# Fitting a helical minibinder to a radical SAM protein

This site on a radical SAM core domain-containing protein posed a mixed chemical problem. Its strands and loops set hydrophobic side chains beside charged ones and accessible backbone, so a binder had to cover nonpolar surface without stranding polar groups away from water.

The target sequence: MNFAGYEPVDLINGEGVRCSLWVSGCSHGCRGCFNQKAWSYSYGKPFTHENVEQVLKDLSRPFVKGLTILGGEPLDPQNIDNVQNLIEKVRDVYGSSKDIMVYTGYTFEEVPLYIKNLVDIIVDGKYEINNPTTKPFRGSDNQRLWTKTASGWQSD

The starting design, a helical minibinder of 67 residues: SLLKLGKKVGKLLIKEFEKAYKRQDKKQGLSEKQKKIAEDKIEYFKKEFKKNPYKALEFLDENILNQ

Predicted starting complex, target first:
Amino acid sequence: MNFAGYEPVDLINGEGVRCSLWVSGCSHGCRGCFNQKAWSYSYGKPFTHENVEQVLKDLSRPFVKGLTILGGEPLDPQNIDNVQNLIEKVRDVYGSSKDIMVYTGYTFEEVPLYIKNLVDIIVDGKYEINNPTTKPFRGSDNQRLWTKTASGWQSD
Amino acid sequence: SLLKLGKKVGKLLIKEFEKAYKRQDKKQGLSEKQKKIAEDKIEYFKKEFKKNPYKALEFLDENILNQ
Repeated sequence: MNFAGYEPVDLINGEGVRCSLWVSGCSHGCRGCFNQKAWSYSYGKPFTHENVEQVLKDLSRPFVKGLTILGGEPLDPQNIDNVQNLIEKVRDVYGSSKDIMVYTGYTFEEVPLYIKNLVDIIVDGKYEINNPTTKPFRGSDNQRLWTKTASGWQSD
Repeated sequence: SLLKLGKKVGKLLIKEFEKAYKRQDKKQGLSEKQKKIAEDKIEYFKKEFKKNPYKALEFLDENILNQ
């Protein structure tokens, strides 16, 4: 798996202060996508063990609420195993004390149950350039923000 | 005193958040909506640390003290 970018202090992509990882590789082909370079699975740099350790270290800072994984398509068949491995390592170190947020072009119903069991927040749906939104954390109004609660998953 | 330390840590945390916001904007060119999200978060932390400087101490880490 390659990554297009990493922000150790991200104020934009989720509640609180985030560590945010932009993965490379996407097959959705959304018209008007802001990050078409990230459609290539070879774009950016290899996501190595050293990168995992850096994410874990950056998450240790008390002002960081959690990890956001976005970019291309985190749940793409070529990425999902590496994304699962990263999330499991974060859970091993932090349990539920740091939350995990994933952006996906898939619908919530298409997200595998084993991924839903590992994460706290999902933004689902493909970007649609002709469907603008004022809602935070998403680019188009078809996208939903799903939050895991004590009573199950809830969308806005 | 812990009050003085809390005020100092609060200011250092806000400076760190402003640096990160500026870095992201330079790297990717933030939309007006994204800028508002970041600015509202920075303002929220400013108000919280002004109300209660001891709250900043809950966020203390080595990197903040070494700046």

All structures and outcomes here came from computed predictions of the interface, not from measurements. Each candidate was made by mutating the binder that was the best design so far.

## Helix 2 and the target loops around it

The first candidate, Ile42Phe in helix 2, ranked about level with the start and was not kept. Either side chain lay against target Leu11, suggesting that the position had room for a ring but gained little from it. Elsewhere, contacts were traded: binder Tyr21 reached target Ile12, for example, while binder Arg23 lost its salt bridge to target Glu7.

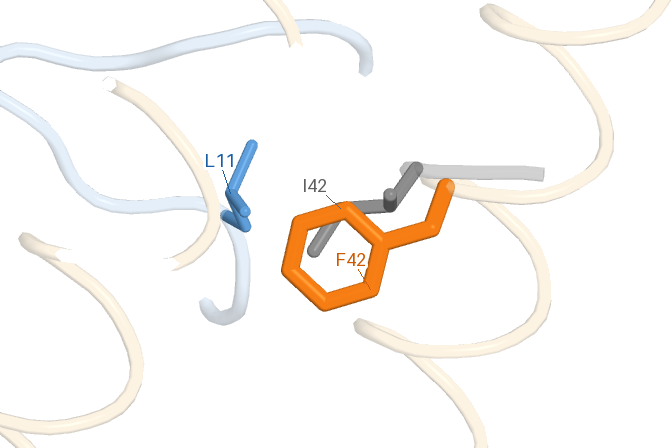
Ile42Phe is shown beside target Leu11, with the old side chain in gray, the new one in orange and the target in blue. Here and below, any dashes link polar atoms that lie close in one sampled model; some don't hold up in repeat predictions, and the text doesn't count them.

Lys33Glu and Phe45Tyr in helix 2, with Asp61His in the loop after helix 3, were predicted to impair binding severely. Binder Lys33 had donated hydrogen bonds to the backbone of target Thr133, Lys135 and Arg138, whereas glutamate, which is not a donor, kept only the packing against target Thr134. Binder His61 lost contact with target Arg61, while binder Tyr45 stayed on target Val17. Either loss could have contributed.

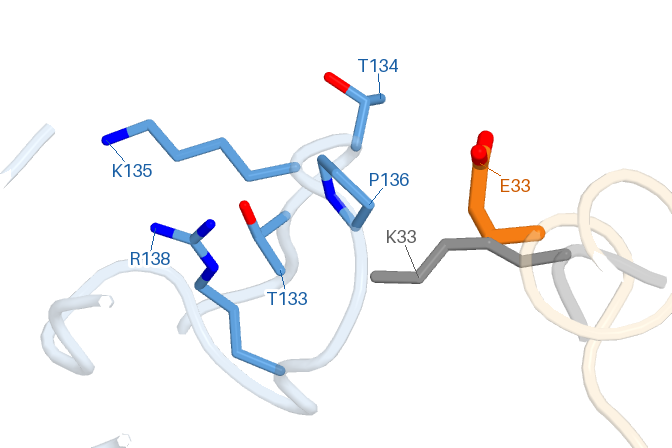
Lys33Glu is shown with target Thr133, Thr134, Lys135 and Arg138.

Leu30Ile, in the loop before helix 2, left predicted affinity essentially unchanged and was set aside. Both isomers covered target Ile12, apparently offering equivalent nonpolar surface.

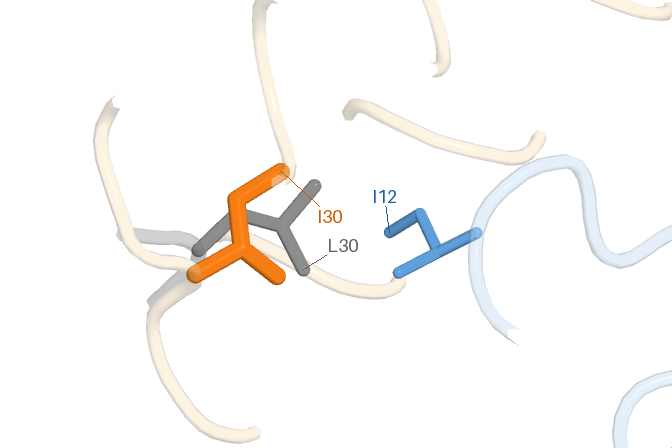
Leu30Ile is shown next to target Ile12.

Gln34Ile and Lys41Val in helix 2, together with Phe59Val in helix 3, ranked far worse. Originally, binder Gln34 met target Ile12, binder Phe59 covered target Pro62 and Phe63, and binder Lys41 hydrogen-bonded to the backbone of target Leu11, Gly14 and Gly16. Valine offers neither lysine's donor nor phenylalanine's broad face, but the candidate could not be placed reliably, so its contacts remained unknown.

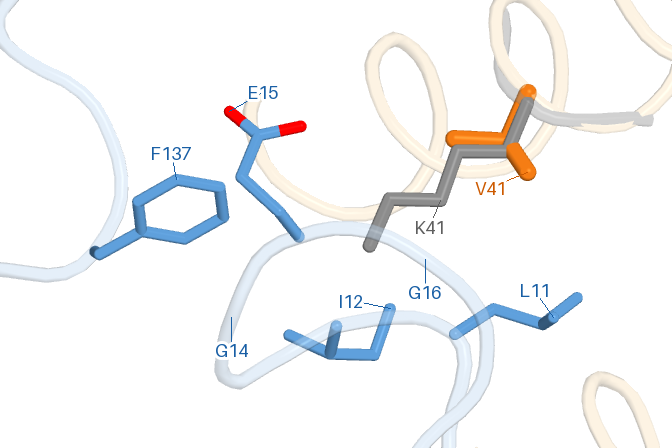
Lys41Val is laid onto the earlier design's pose near target Leu11, Gly14 and Gly16.

## The rim at target Pro62 and the patch around target Val17

Glu58Gly in helix 3 made no appreciable difference to the ranking and was not retained. Both residues only grazed target Pro62, so removing the side chain probably cost the interface little.

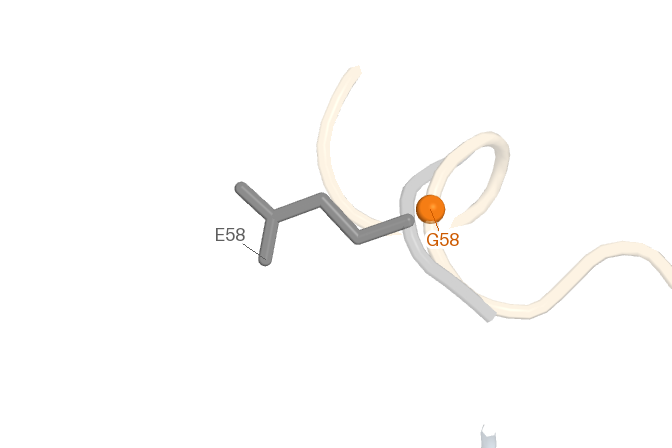
Glu58Gly is shown with no target residue close enough to be drawn.

The calculation strongly disfavored Glu16Arg in helix 1 combined with Ala38Asp and Lys41Tyr in helix 2. Binder Glu16 had only skimmed target Val9, but binder Ala38 and Lys41 had both rested against target Leu11. A carboxylate beside that leucine, or a bulky ring where lysine had bonded to the backbone, could have been costly. No dependable complex emerged to test either idea.

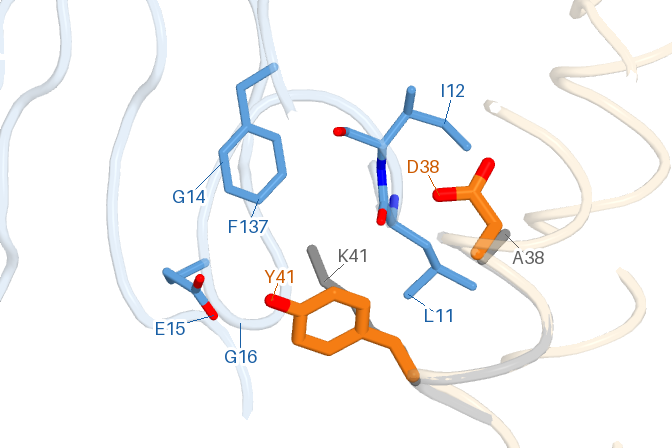
Lys41Tyr and Ala38Asp are laid onto the earlier design's pose near target Leu11, Ile12 and Gly16.

Phe45Tyr alone was predicted to improve binding and became the best design so far. The helix 2 ring still lay on target Val17, and its new hydroxyl had no evident partner. Binder Gln28 gained contact with target Trp22 while some packing elsewhere disappeared, so the contacts did not clearly explain the benefit. The result did suggest that the mutations at binder positions 33 or 61 had caused the second candidate's decline.

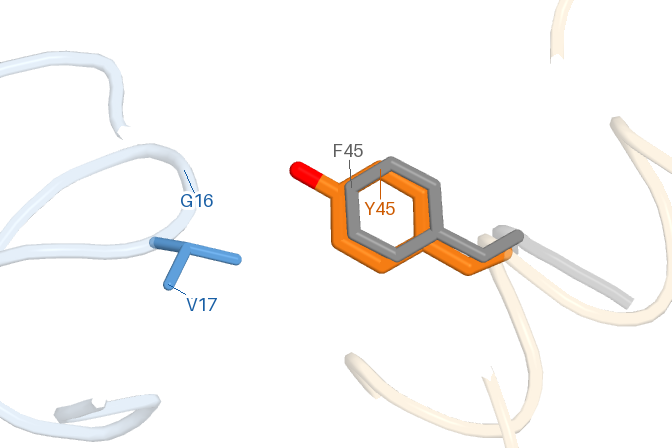
Phe45Tyr is shown with target Gly16 and Val17.

Predicted affinity was far lower with Phe17Trp, Leu30Lys, Phe59Tyr and Asp61Glu. From helix 1, binder Phe17 had spanned a hydrophobic cluster of target Leu11, Val17 and Phe63. Tryptophan may have crowded that cluster, and lysine put a charge where binder Leu30 had covered target Ile12. With the binding geometry uncertain, no single mutation could be blamed.

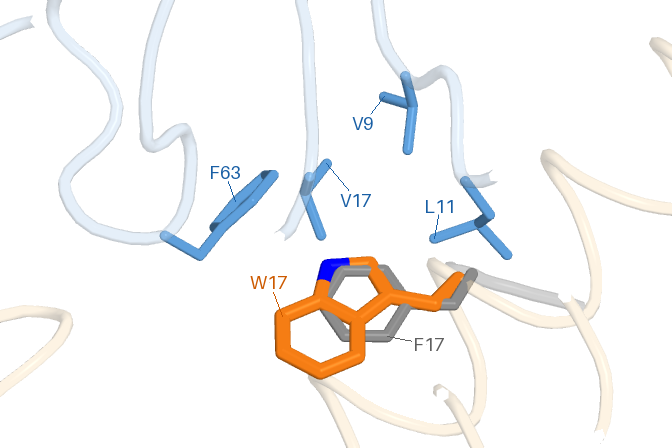
Phe17Trp is shown among target Val9, Leu11, Val17 and Phe63.

## The backbone around target Gly16 and the charge of target Arg61

Lys41Glu, on its own, ranked far worse. Glutamate still touched target Gly16 but lost all of lysine's hydrogen bonds to the backbone of target Leu11, Gly14 and Gly16. Backbone carbonyls accept hydrogen bonds and carry partial negative charge, so the likely problem was an anion standing where the loop needed a donor.

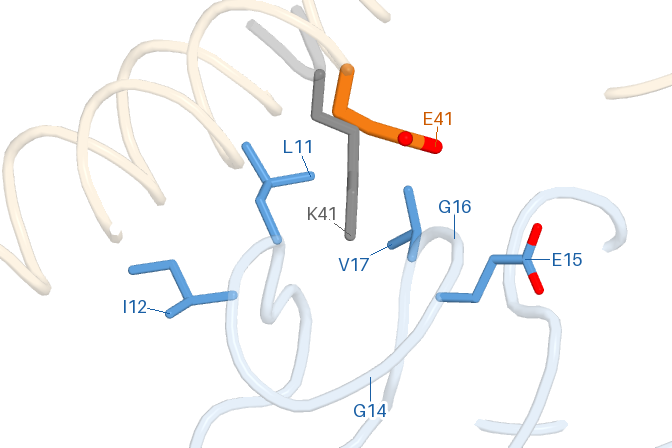
Lys41Glu is shown with target Leu11, Gly14, Glu15 and Gly16.

The calculation was indifferent to Gly6Ala and Tyr21Phe in helix 1 plus Asn63Glu in helix 4, and the set was not kept. Binder position 6 had no stable target contact, and position 21 only brushed target Leu11 with either ring. Binder Glu63 and Asp61 formed new salt bridges to target Arg61. Such pairs can yield little net gain, because charged groups shed water to form them.

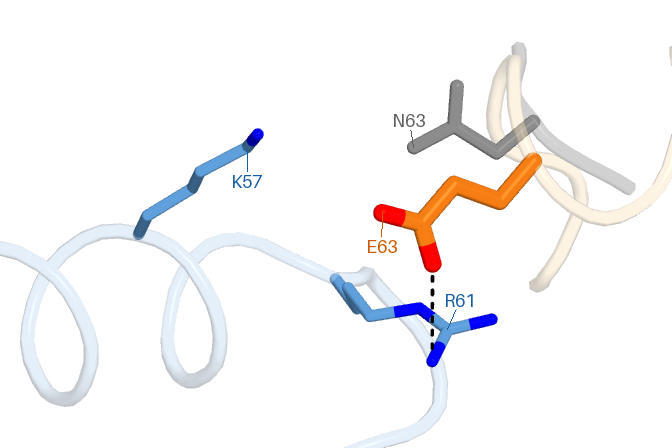
Asn63Glu is shown with target Lys57 and Arg61.

Lys26Glu, Lys41Asn, Phe59Tyr and Asn63Glu together gave higher predicted affinity, and all were carried forward. Binder Asn41 preserved hydrogen bonds to the backbone of target Leu11 and Gly16, suggesting that a neutral amide could serve as the donor. Binder Tyr59 reached target Pro62 as well as Phe63, while binder Glu16, Asp61 and Glu63 all paired with target Arg61. Position 26 in helix 1 made no lasting contact before or after. The gain belonged to the combination.

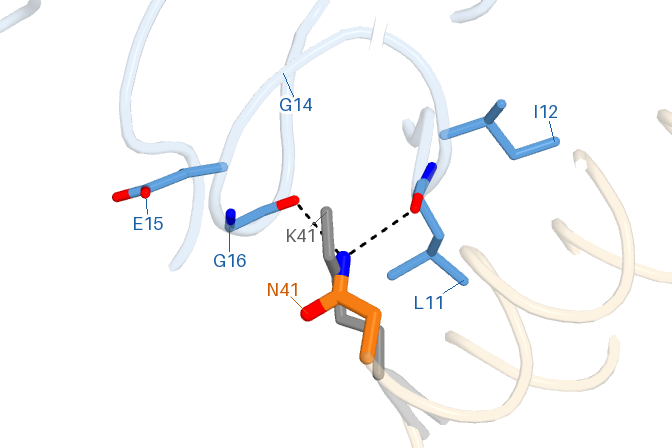
Lys41Asn is shown beside target Leu11, Gly14 and Gly16.

## The surface of target Pro62 and Phe63

Leu60Ala, in the loop after helix 3, was expected neither to help nor to hurt and was not adopted. Both side chains were marginal to target Pro62. Binder Tyr59 also lost its packing on that proline without evident cost.

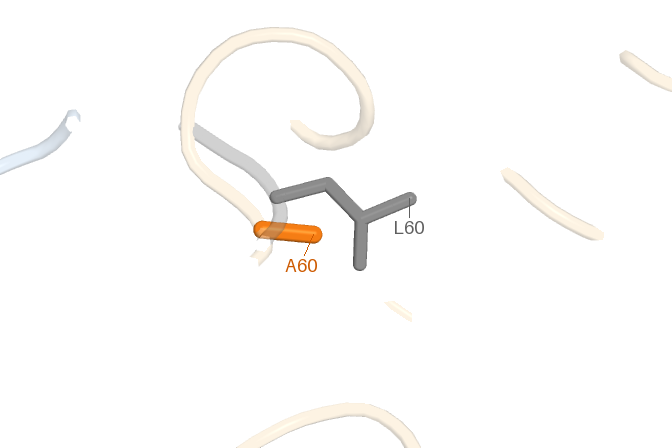
Leu60Ala is shown with no target residue near enough to appear.

Leu13Ile and Phe17Lys in helix 1, with Glu63Asn and Ile64Met in helix 4, were expected to hurt binding greatly. No trustworthy pose was found, leaving only the old contacts as a guide. Binder Leu13 and Phe17 had shared target Phe63, and lysine would have brought charge into that hydrophobic patch. Neutral Asn63 in the binder also could not have kept the salt bridge to target Arg61.

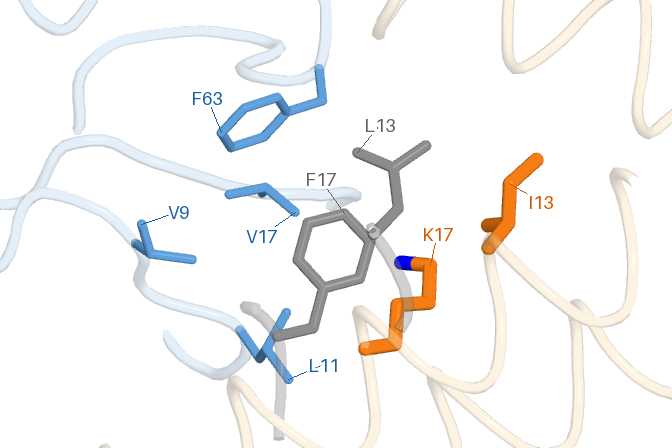
Phe17Lys and Leu13Ile are shown with target Val9, Leu11, Val17 and Phe63.

## The loops carrying target Thr134 and Gly16

The candidate with Leu13Gln, Lys33Arg, Glu58Arg and Asp61Glu ranked worse. Binder Gln13 still met target Phe63, though with a more polar side chain. Binder Arg33 bonded to the backbone of target Lys135 and Arg138 but not Thr133, and binder Arg58 had no stable partner. Despite keeping its charge, binder Glu61 lost the salt bridge to target Arg61, hinting that side-chain length mattered there.

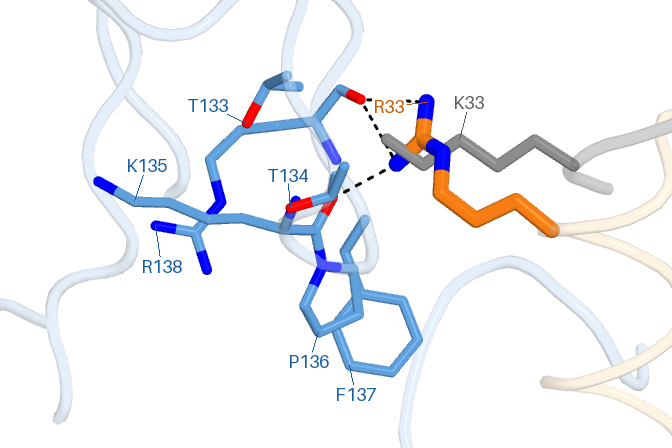
Lys33Arg is shown along the target loop from Thr133 to Arg138.

Leu30His, Lys33His, Ile42Arg and Tyr59Lys were strongly disfavored by the calculation. They put polar or charged groups at positions that had covered target Ile12, Leu11 and Phe63, and replaced a lysine that had bonded to backbone. Lost hydrophobic packing was a plausible cause, although the model could not settle on a bound arrangement.

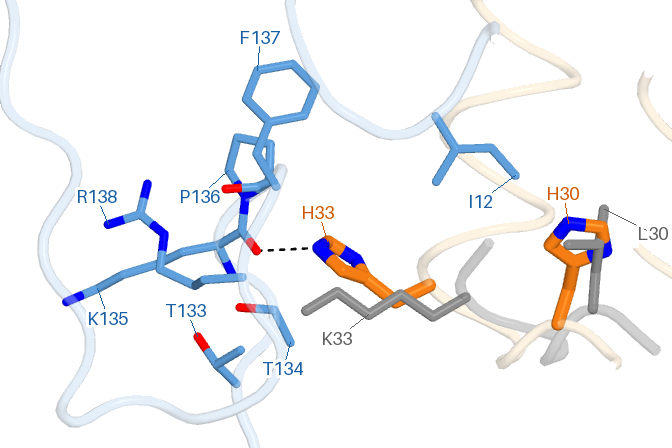
Lys33His and Leu30His are shown with target Ile12 and the target loop from Thr133 to Arg138.

With Gln28Lys, Asn41Lys, Leu60Met and Ile64Tyr, predicted affinity was much lower. The local contacts looked reasonable: binder Lys28 met target Trp22, binder Tyr64 met target Phe63, binder Lys41 recovered its earlier backbone bonds, and binder Met60 stayed peripheral. However, salt bridges from binder Glu16 to target Arg61 and from binder Lys27 to target Glu7 disappeared. These changes did not readily account for so large a drop.

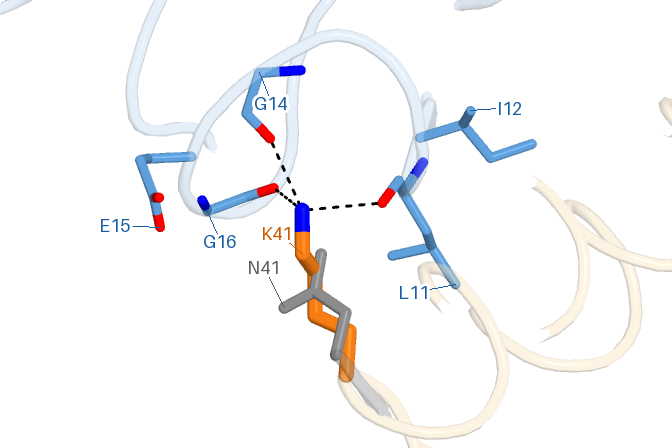
Asn41Lys is shown with target Leu11, Gly14 and Gly16.

Gly10Ala, Lys33Leu, Asn41Lys and Leu60Ala ranked about even with the best design so far, which stayed in place. Binder Ala10 and Ala60 made little or no target contact, and Lys41 again bonded to the target backbone. Binder Leu33 gave up lysine's hydrogen bonds and lay against target Thr134. Those bonds therefore seemed dispensable here, although the other mutations may have compensated.

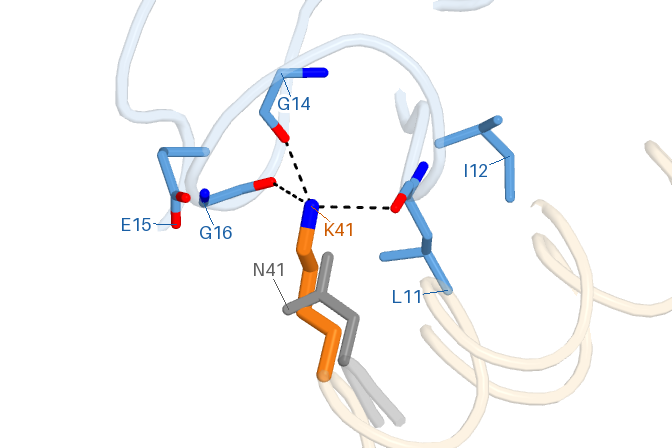
Asn41Lys is shown against target Leu11, Ile12, Gly14, Glu15 and Gly16.

## Around target Leu11 and Ile12

The calculation favored Val9Ala and Tyr21Phe in helix 1 together with Leu60Ala, and this candidate became the best design so far. None of these residues engaged the target closely, with binder Phe21 merely brushing target Leu11. Binder Ile64 gained packing on target Phe63, while binder Glu16 lost its salt bridge. A subtle shift of the helices was possible, but the contacts left the gain unexplained.

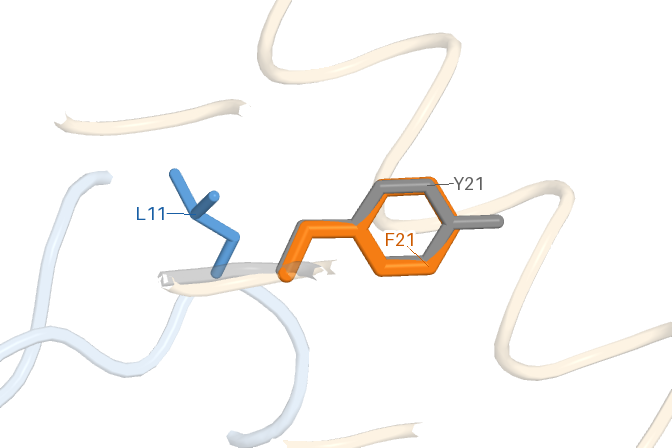
Tyr21Phe is shown near target Leu11.

Gln34Asn, Glu58Tyr, Asp61Asn and Glu63Ala were predicted to impair binding sharply. Binder Asn34 retained contact with target Ile12, and binder Tyr58 gained packing on target Pro62. Neutralizing binder positions 61 and 63, however, removed their salt bridges to target Arg61. That was the likeliest cause, though it was not tested separately.

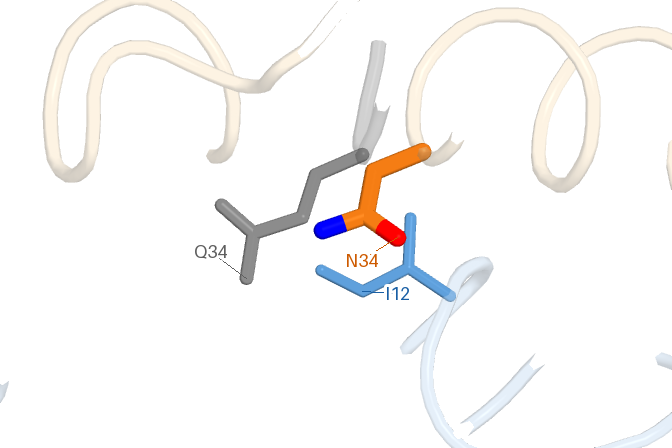
Gln34Asn is shown beside target Ile12.

## The whole interface

The best design overall was the candidate that added Val9Ala, Tyr21Phe and Leu60Ala to the previously retained Phe45Tyr, Lys26Glu, Lys41Asn, Phe59Tyr and Asn63Glu. It ranked far better than the start, and its interface was predicted with confidence.

Its sequence: SLLKLGKKAGKLLIKEFEKAFKRQDEKQGLSEKQKKIAEDNIEYYKKEFKKNPYKALEYADEEILNQ

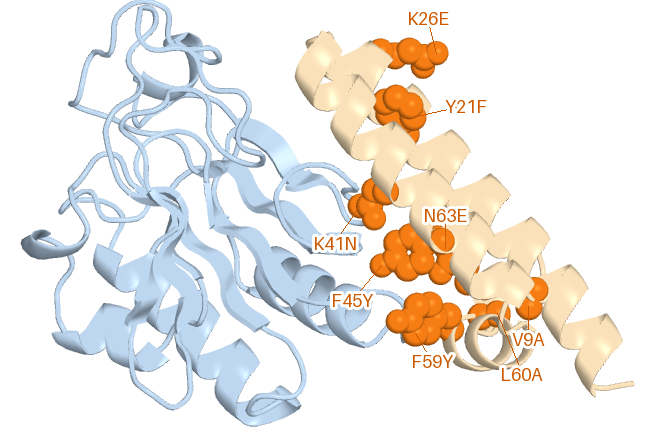
The final complex is shown with the target in pale blue, the binder in pale orange and the side chains that differ from the start as orange spheres.

The predictions favored nonpolar cover for the target's hydrophobic residues. Binder Phe17 spanned target Val9, Leu11, Val17 and Phe63, with binder Leu13, Tyr59 and Ile64 also gathered around that last ring. Binder Leu30 covered target Ile12, and binder Ile42 covered target Leu11, and each tolerated a hydrophobic replacement. Against target Val17, tyrosine was preferred to phenylalanine at binder position 45.

Among polar contacts, the predictions favored a hydrogen-bond donor, asparagine or lysine, at binder position 41, and the carboxylates of binder Asp61 and Glu63 beside target Arg61. Binder Gln24 and Lys27 supplied partners for target Asp10 and Glu7, though neither was mutated. Binder Lys33 bonded to target backbone, but leucine was tolerated there in one combination.

The clearest thing to avoid was a negative charge at binder position 41. Candidates that replaced binder Asp61 or put charge on the hydrophobic patches were also disfavored, although that evidence came only from mutations made together.